Biochemist: The target is a PqqD family protein from Enterocloster aldenensis, possibly one domain of it: MCDILEKERAEGKAEGKAEGMAEGIAAFILDNLEEHKTEEQILAKLVKRFSLSREEAGKYLAEYVPKD

The starting minibinder is: SLSSSSLKFSKKFLKALVKQAVRKARAAGIESVKDFAEIVREAQIRFSKHYVGDPVFNSVMNNIIDIILNSKSIDEAKAKALAYIEEFFAANA

In silico complex, binder last:
């Protein structure tokens, strides 16, 4: 069911506005952090919502989670 | 580079925080810099409490709030706040 949408999304992501997608990902992460979601919850949502690998989602998430 | 790795927060985090506050203000129909500054202060408090609780974060956020309050519009406040963030990290690189 989601494979066709994922394929179309992947193509658009490769050609698309990497800058705009990165801003969308950042906003999504901040919204979830403010809602006190766990890192694992946010990571799972990033993979699903933005068609990211777990490694890619982890790299984005690490930029915003406090380093402590 | 050492200053960037020793901070509890990144340049990307601060820029995202400001941009998100602008989006929240626009969604609420807010046009005053005073009300925009309150959105930013609320974000400061939440992130300070749960994720970035140190004096440097609060000092930088207070400077951003001062910039906002001395701006003529939210668009000017956004541009100046983002520029300040760039300058802060450049000075600590």
């Amino acid at each position: 069911m989601c494979d066709i949408l994922e394929k179309e999304r992947a193509e658009g992501k490769a050609e698309g506005k990497a800058e705009g997608m990165a801003e969308g990902i950042a906003a999504f992460i901040l919204d979830n952090l403010e809602e006190h979601k766990t890192e694992e919850q946010i990571l799972a949502k990033l993979v699903k919502r933005f068609s990211l690998s777990r490694e890619e989602a982890g790299k984005y998430l690490a930029e915003y989670v406090p380093k402590d | 580079s050492l200053s960037s790795s020793s901070l509890k927060f990144s340049k990307k985090f601060l820029k995202a925080l400001v941009k998100q506050a602008v989006r929240k203000a626009r969604a609420a129909g807010i046009e005053s810099v005073k009300d925009f500054a309150e959105i930013v202060r609320e974000a400061q408090i939440r992130f300070s409490k749960h994720y970035v609780g140190d004096p440097v974060f609060n000092s930088v956020m207070n400077n951003i709030i001062d910039i906002i309050l001395n701006s003529k519009s939210i668009d000017e406040a956004k541009a100046k706040a983002l520029a300040y963030i760039e300058e802060f990290f450049a000075a600590n690189a």

How does it sit?

Structural biologist: All structures and outcomes here are computed, not measured. The binder's first helix lays K12 and F13 against target Y64 and A16 against target L30. Its K19 and K24 form salt bridges with target E23 and E34, and its Q20 hydrogen-bonds to target D31. From the second helix, F47 covers target L30, L33 and E34, while Y51 reaches target L33 and P66.

Biochemist: How does binding shift, if at all, with F47Y?

Structural biologist: It isn't predicted to shift. Phenylalanine's packing against target L30, L33 and E34 gives way to a hydrogen bond with the L30 backbone, apparently an even trade. The baseline, our best design so far, stays.

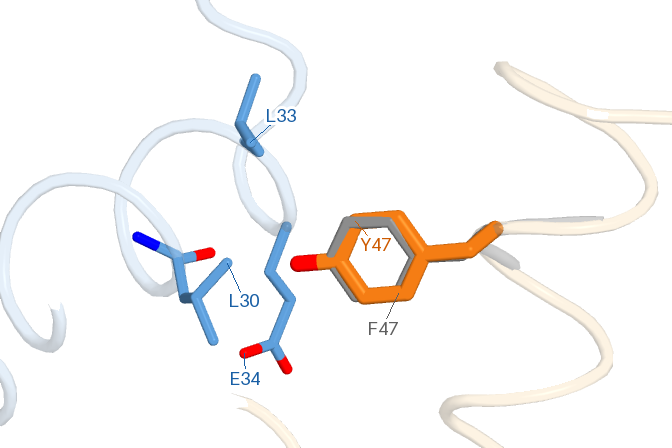
F47Y near target L30, L33 and E34, with the old binder overlaid on the new pose, old side chain gray, new orange and target blue. In every panel, a dashed line is a polar contact in that particular model; the text counts only contacts that most of the models share.

Biochemist: Where does A16T stand against the baseline?

Structural biologist: About level in the predictions, so it isn't kept. Threonine, in the first helix, retains alanine's contact with target L30 and adds A26, suggesting room for a little more bulk.

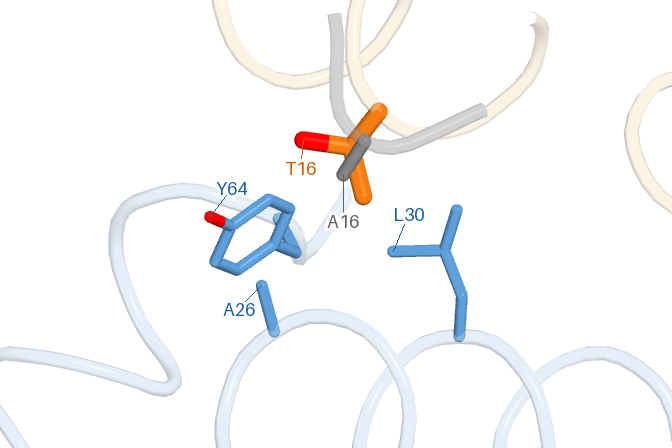
A16T with target A26, L30 and Y64.

Biochemist: Would Q20W make binding worse or better?

Structural biologist: Worse, as modelled. Glutamine rests on target L30 and hydrogen-bonds to D31. Tryptophan may be too bulky, but this candidate's placement is too uncertain to say.

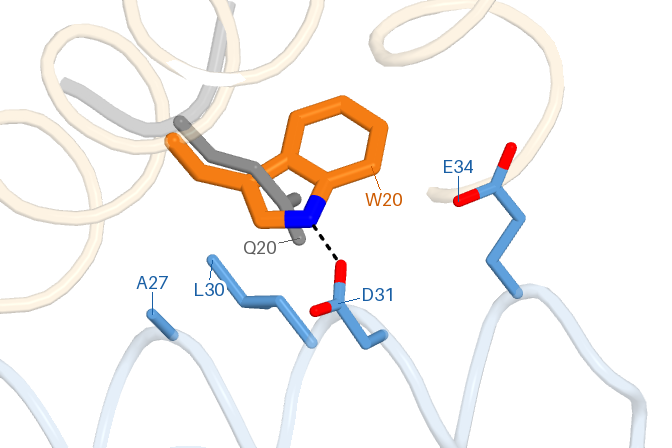
Q20W with target A27, L30, D31 and E34.

Biochemist: Does K12P favor binding or disfavor it?

Structural biologist: Neither, the prediction suggests. Proline lies against target E63 and Y64 as lysine does. It is probably tolerated because the helix is just beginning here, but we keep lysine.

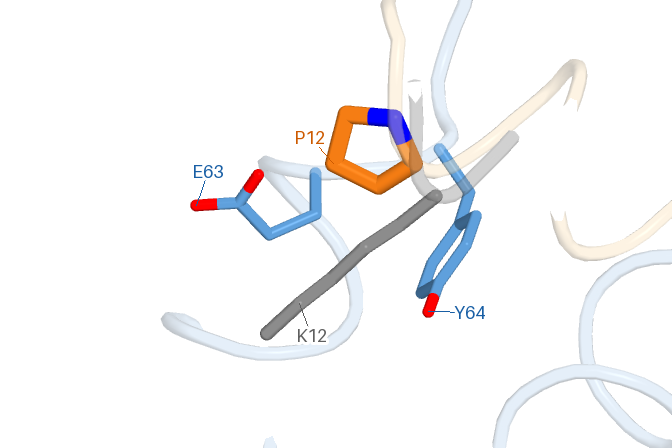
K12P with target E63 and Y64.

Biochemist: Which way does R46K move binding?

Structural biologist: Predicted binding rises, and this becomes the baseline. Arginine, on the second helix, only grazes target E34, whereas lysine settles against it. The slimmer side chain may fit better while remaining positive beside an acid.

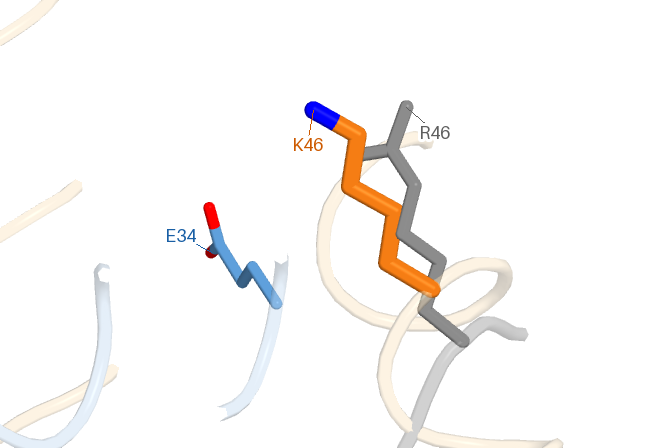
R46K with target E34.

Biochemist: How does H50K compare with that baseline?

Structural biologist: It is predicted to fall behind. In the current pose, this second-helix histidine hydrogen-bonds to the backbone of target L33 and touches L33 and P66. Lysine turns to target H36 instead. Binder Y51 takes over the L33 contacts, but apparently that doesn't compensate.

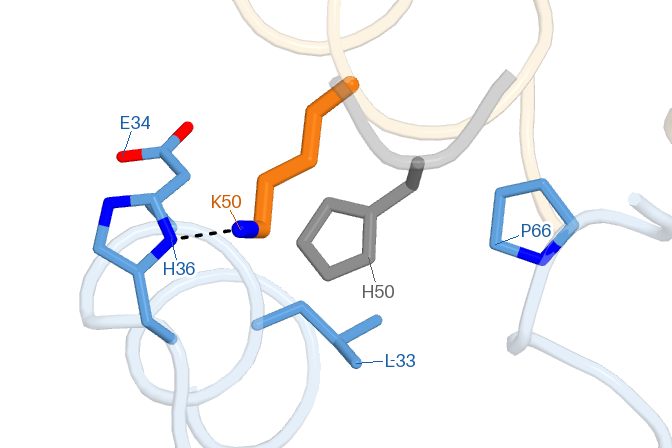
H50K with target L33, E34, H36 and P66.

Biochemist: Would K19H be better or worse?

Structural biologist: Worse, by the prediction, with no reliable placement. Lysine forms a salt bridge with target E23, which a shorter, mostly neutral histidine would probably struggle to replace.

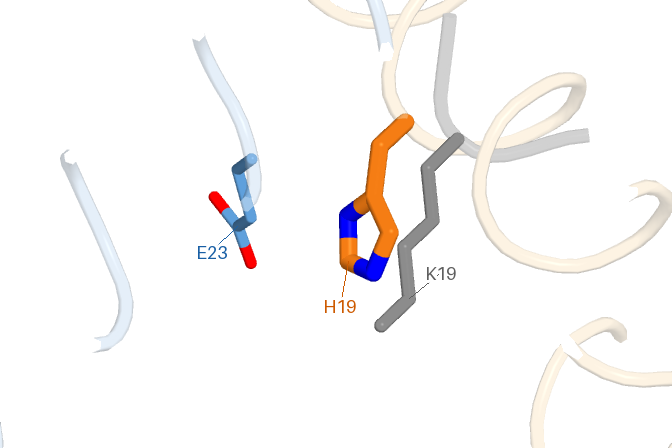
K19H with target E23.

Biochemist: Does A43F help or hinder?

Structural biologist: It hinders predicted binding. Both residues merely brush target E34 from the second helix, while binder Q20 and H50 lose hydrogen bonds to the backbone of target A27 and L33, respectively. The ring may disturb its neighbors without adding anything.

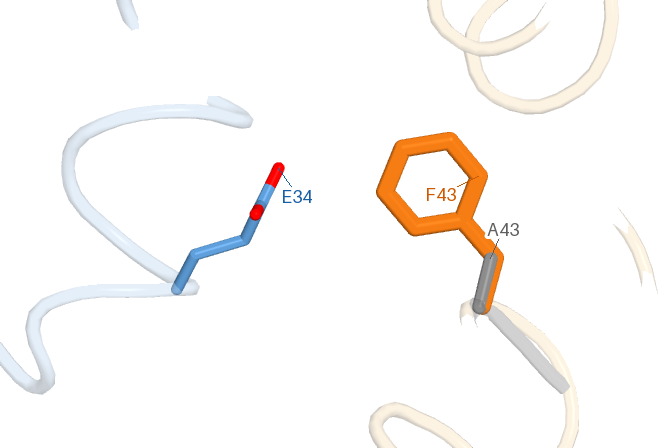
A43F near target E34, with the old binder overlaid on the new pose.

Biochemist: How does binding shift with F47K?

Structural biologist: Downward in the model, and the pose is uncertain. The likely cost is replacing the ring that covers target L30 and L33 with a flexible, charged chain.

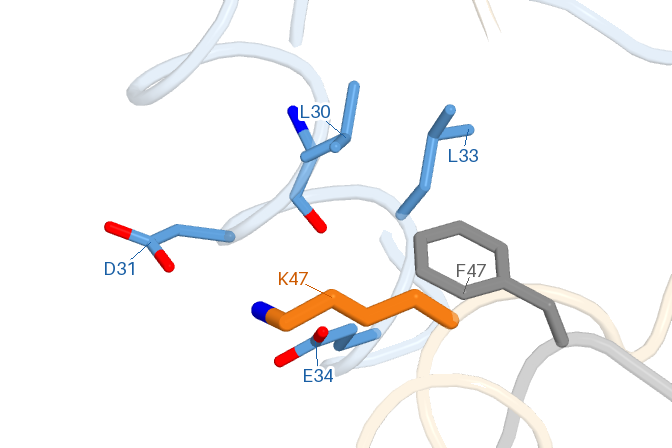
F47K overlaid on the earlier pose, with target L30, D31, L33 and E34.

Biochemist: Where does Q20E stand?

Structural biologist: Behind the baseline in predicted binding. Glutamine hydrogen-bonds to target D31 and the A27 backbone. Glutamate would bring negative charge near target D31 and E34, so repulsion is plausible, though no dependable pose emerges.

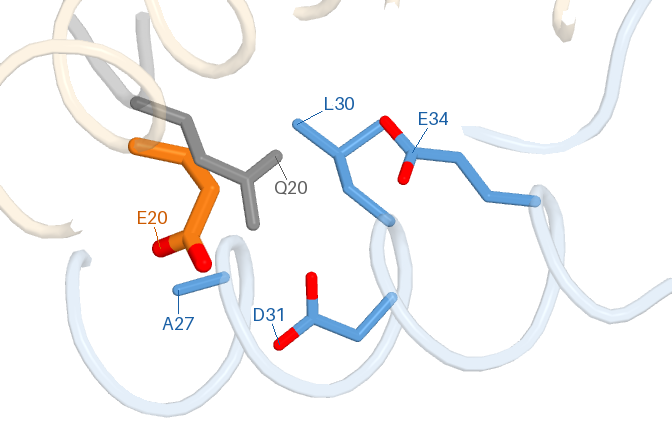
Q20E with target A27, L30, D31 and E34.

Biochemist: Would Q20R make it worse or better?

Structural biologist: Better, as computed, and we carry it forward. Arginine lies along target A27 and L30, and replaces glutamine's hydrogen bonds with salt bridges to D31 and E34. Binder K24 loses its bridge to target E34, but a nonpolar stem with a positive tip seems well matched to leucine bordered by acids.

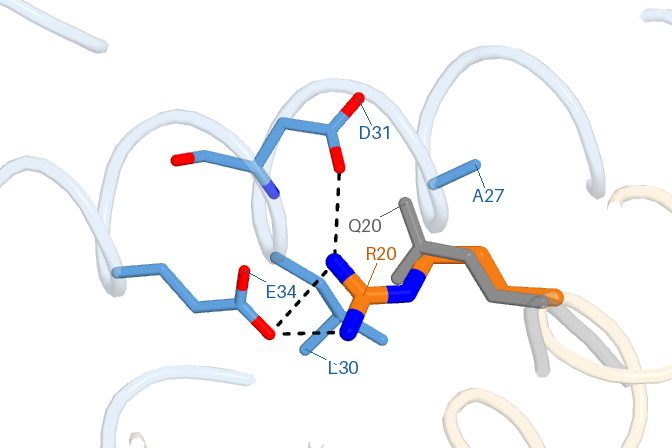
Q20R with target A27, L30, D31 and E34.

Biochemist: Does F47R favor binding or disfavor it?

Structural biologist: It strongly disfavors it in the predictions. Arginine keeps contact with target L33 but loses L30 and E34. Taken with the lysine and tyrosine candidates, this suggests the position needs a ring more than a charge.

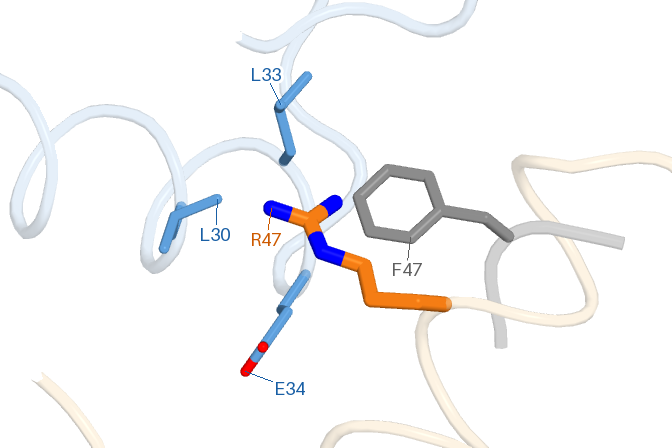
F47R with target L30, L33 and E34.

Biochemist: What shift comes with K8R?

Structural biologist: An upward one in predicted binding, so it joins the baseline. This loop residue already rests against target K67, with their backbones hydrogen-bonded. Arginine preserves that and adds a further hydrogen bond to the K67 backbone, which may steady the loop.

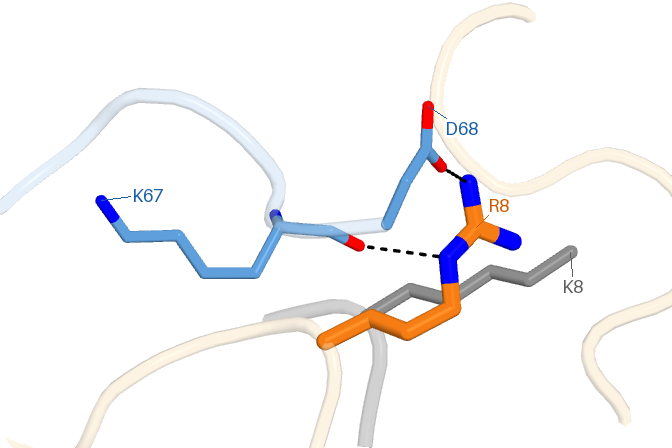
K8R with target K67 and D68.

Biochemist: Where does R20I land relative to the baseline?

Structural biologist: Far behind, as predicted. Isoleucine still touches target A27 and L30, but the salt bridges to D31 and E34 vanish, as does binder K19's bridge to target E23. Nonpolar contact alone seems insufficient here.

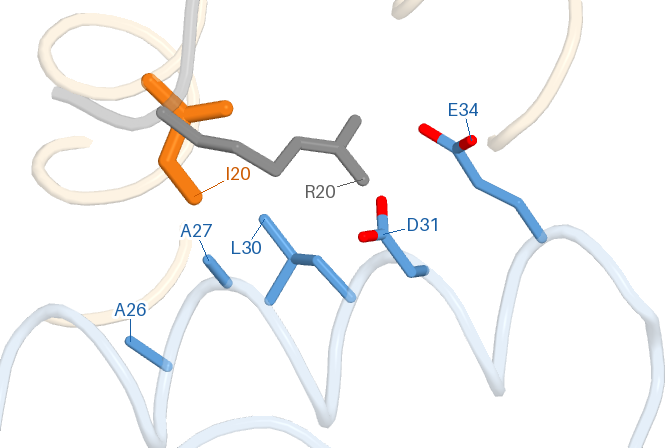
R20I with target A26, A27, L30, D31 and E34.

Biochemist: Is K49R worse or better?

Structural biologist: Neither, in the model, so lysine stays. It only skims target H36 from the second helix, and arginine makes no lasting contact. The position looks peripheral.

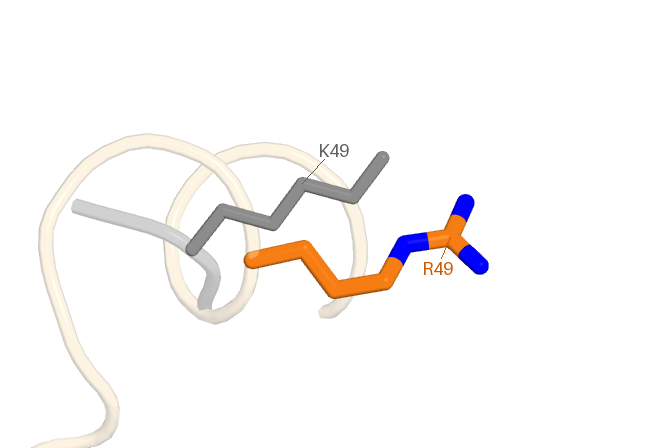
K49R, with the old binder overlaid on the new pose and no target residue close enough to draw.

Biochemist: Does A16L work for binding or against it?

Structural biologist: Heavily against, the prediction says. Alanine now sits against target Y64. Leucine also reaches A26 and L30, but binder K19 and R23 lose contacts with target E23, and binder R20 leaves target A27. Since threonine was tolerated earlier, leucine may exceed the available space and wedge the helix away.

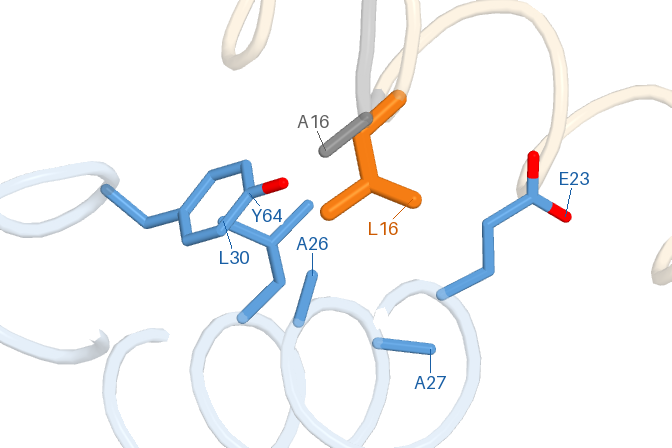
A16L with target E23, A26, A27, L30 and Y64.

Biochemist: How does F13H shift things?

Structural biologist: Predicted binding drops sharply. Phenylalanine nestles against target L30 and Y64, whereas histidine makes only glancing contact with those and E63. A smaller, polar ring seems a poor fit for this hydrophobic patch.

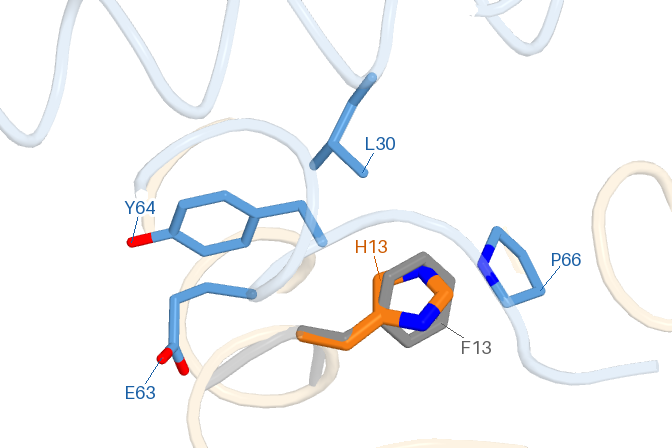
F13H with target L30, E63, Y64 and P66.

Biochemist: And where does F13Y stand?

Structural biologist: Far behind the baseline in the predictions. Tyrosine retains target L30 and Y64 and adds P66, so its own contacts don't explain the loss. Elsewhere, binder F47 leaves target L33 and binder R8 no longer rests against target K67, hinting that the hydroxyl unsettles the fit.

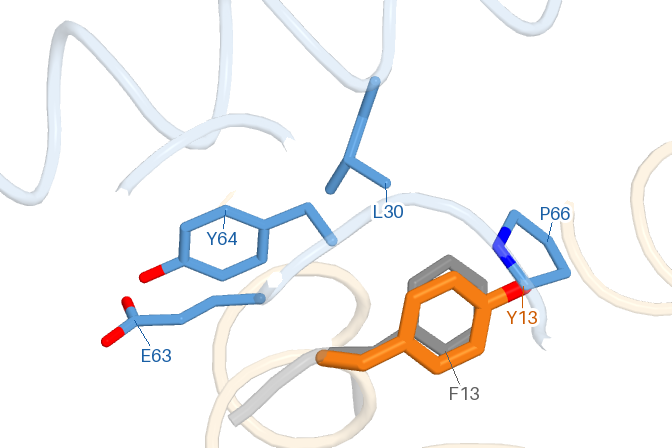
F13Y with target L30, E63, Y64 and P66.

Biochemist: Would Y51M make binding worse or better?

Structural biologist: Better, as modelled, and it is kept. Methionine, at the end of the second helix, meets target P66 as tyrosine does, and binder F13 now reaches P66 too. Flexibility may help, but some contacts are lost, including binder R8's added hydrogen bond to target K67, so the explanation is incomplete.

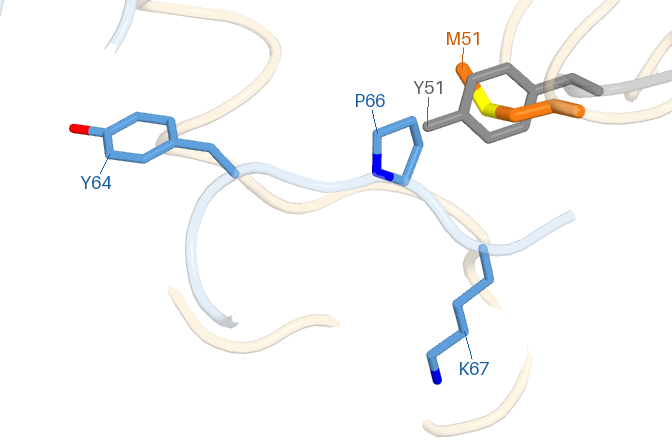
Y51M with target Y64, P66 and K67.

Biochemist: Which design is best overall?

Structural biologist: The one carrying the mutations R46K, Q20R, K8R and Y51M. Its predicted binding is far better than the starting design's, and its interface is modelled with confidence.

The final sequence is: SLSSSSLRFSKKFLKALVKRAVRKARAAGIESVKDFAEIVREAQIKFSKHMVGDPVFNSVMNNIIDIILNSKSIDEAKAKALAYIEEFFAANA

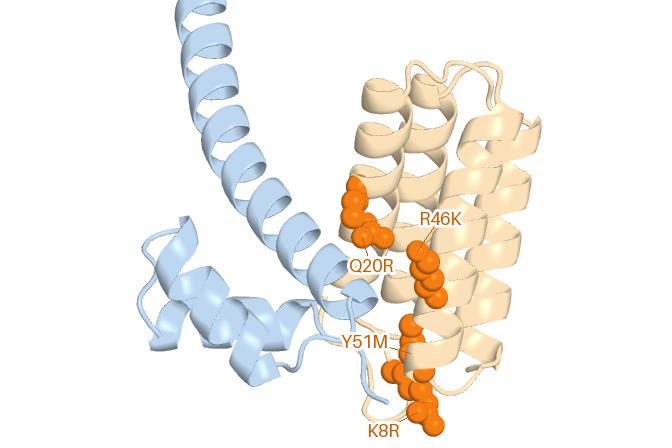
The final complex, target pale blue and binder pale orange, with side chains that differ from the start as orange spheres.

Biochemist: So what does this target want from a binder?

Structural biologist: The predictions favor a closely fitted hydrophobic center over target L30, L33, Y64 and P66. On the binder, that means phenylalanine at 13, an aromatic ring at 47, a small residue at 16 and methionine at 51, with histidine retained at 50.

Around that center, they favor positive side chains facing the target's acids: arginine at binder position 20 for D31 and E34, lysine at 46 for E34, and lysine at 19 for E23. Arginine at 8 suits the backbone of the target's tail, K67 and D68. Binder positions 12 and 49 tolerate the substitutions tried.

The predictions argue against large side chains at binder positions 16 and 43, polar rings at 13, positive charge at 47, and acidic or hydrophobic replacements at 20.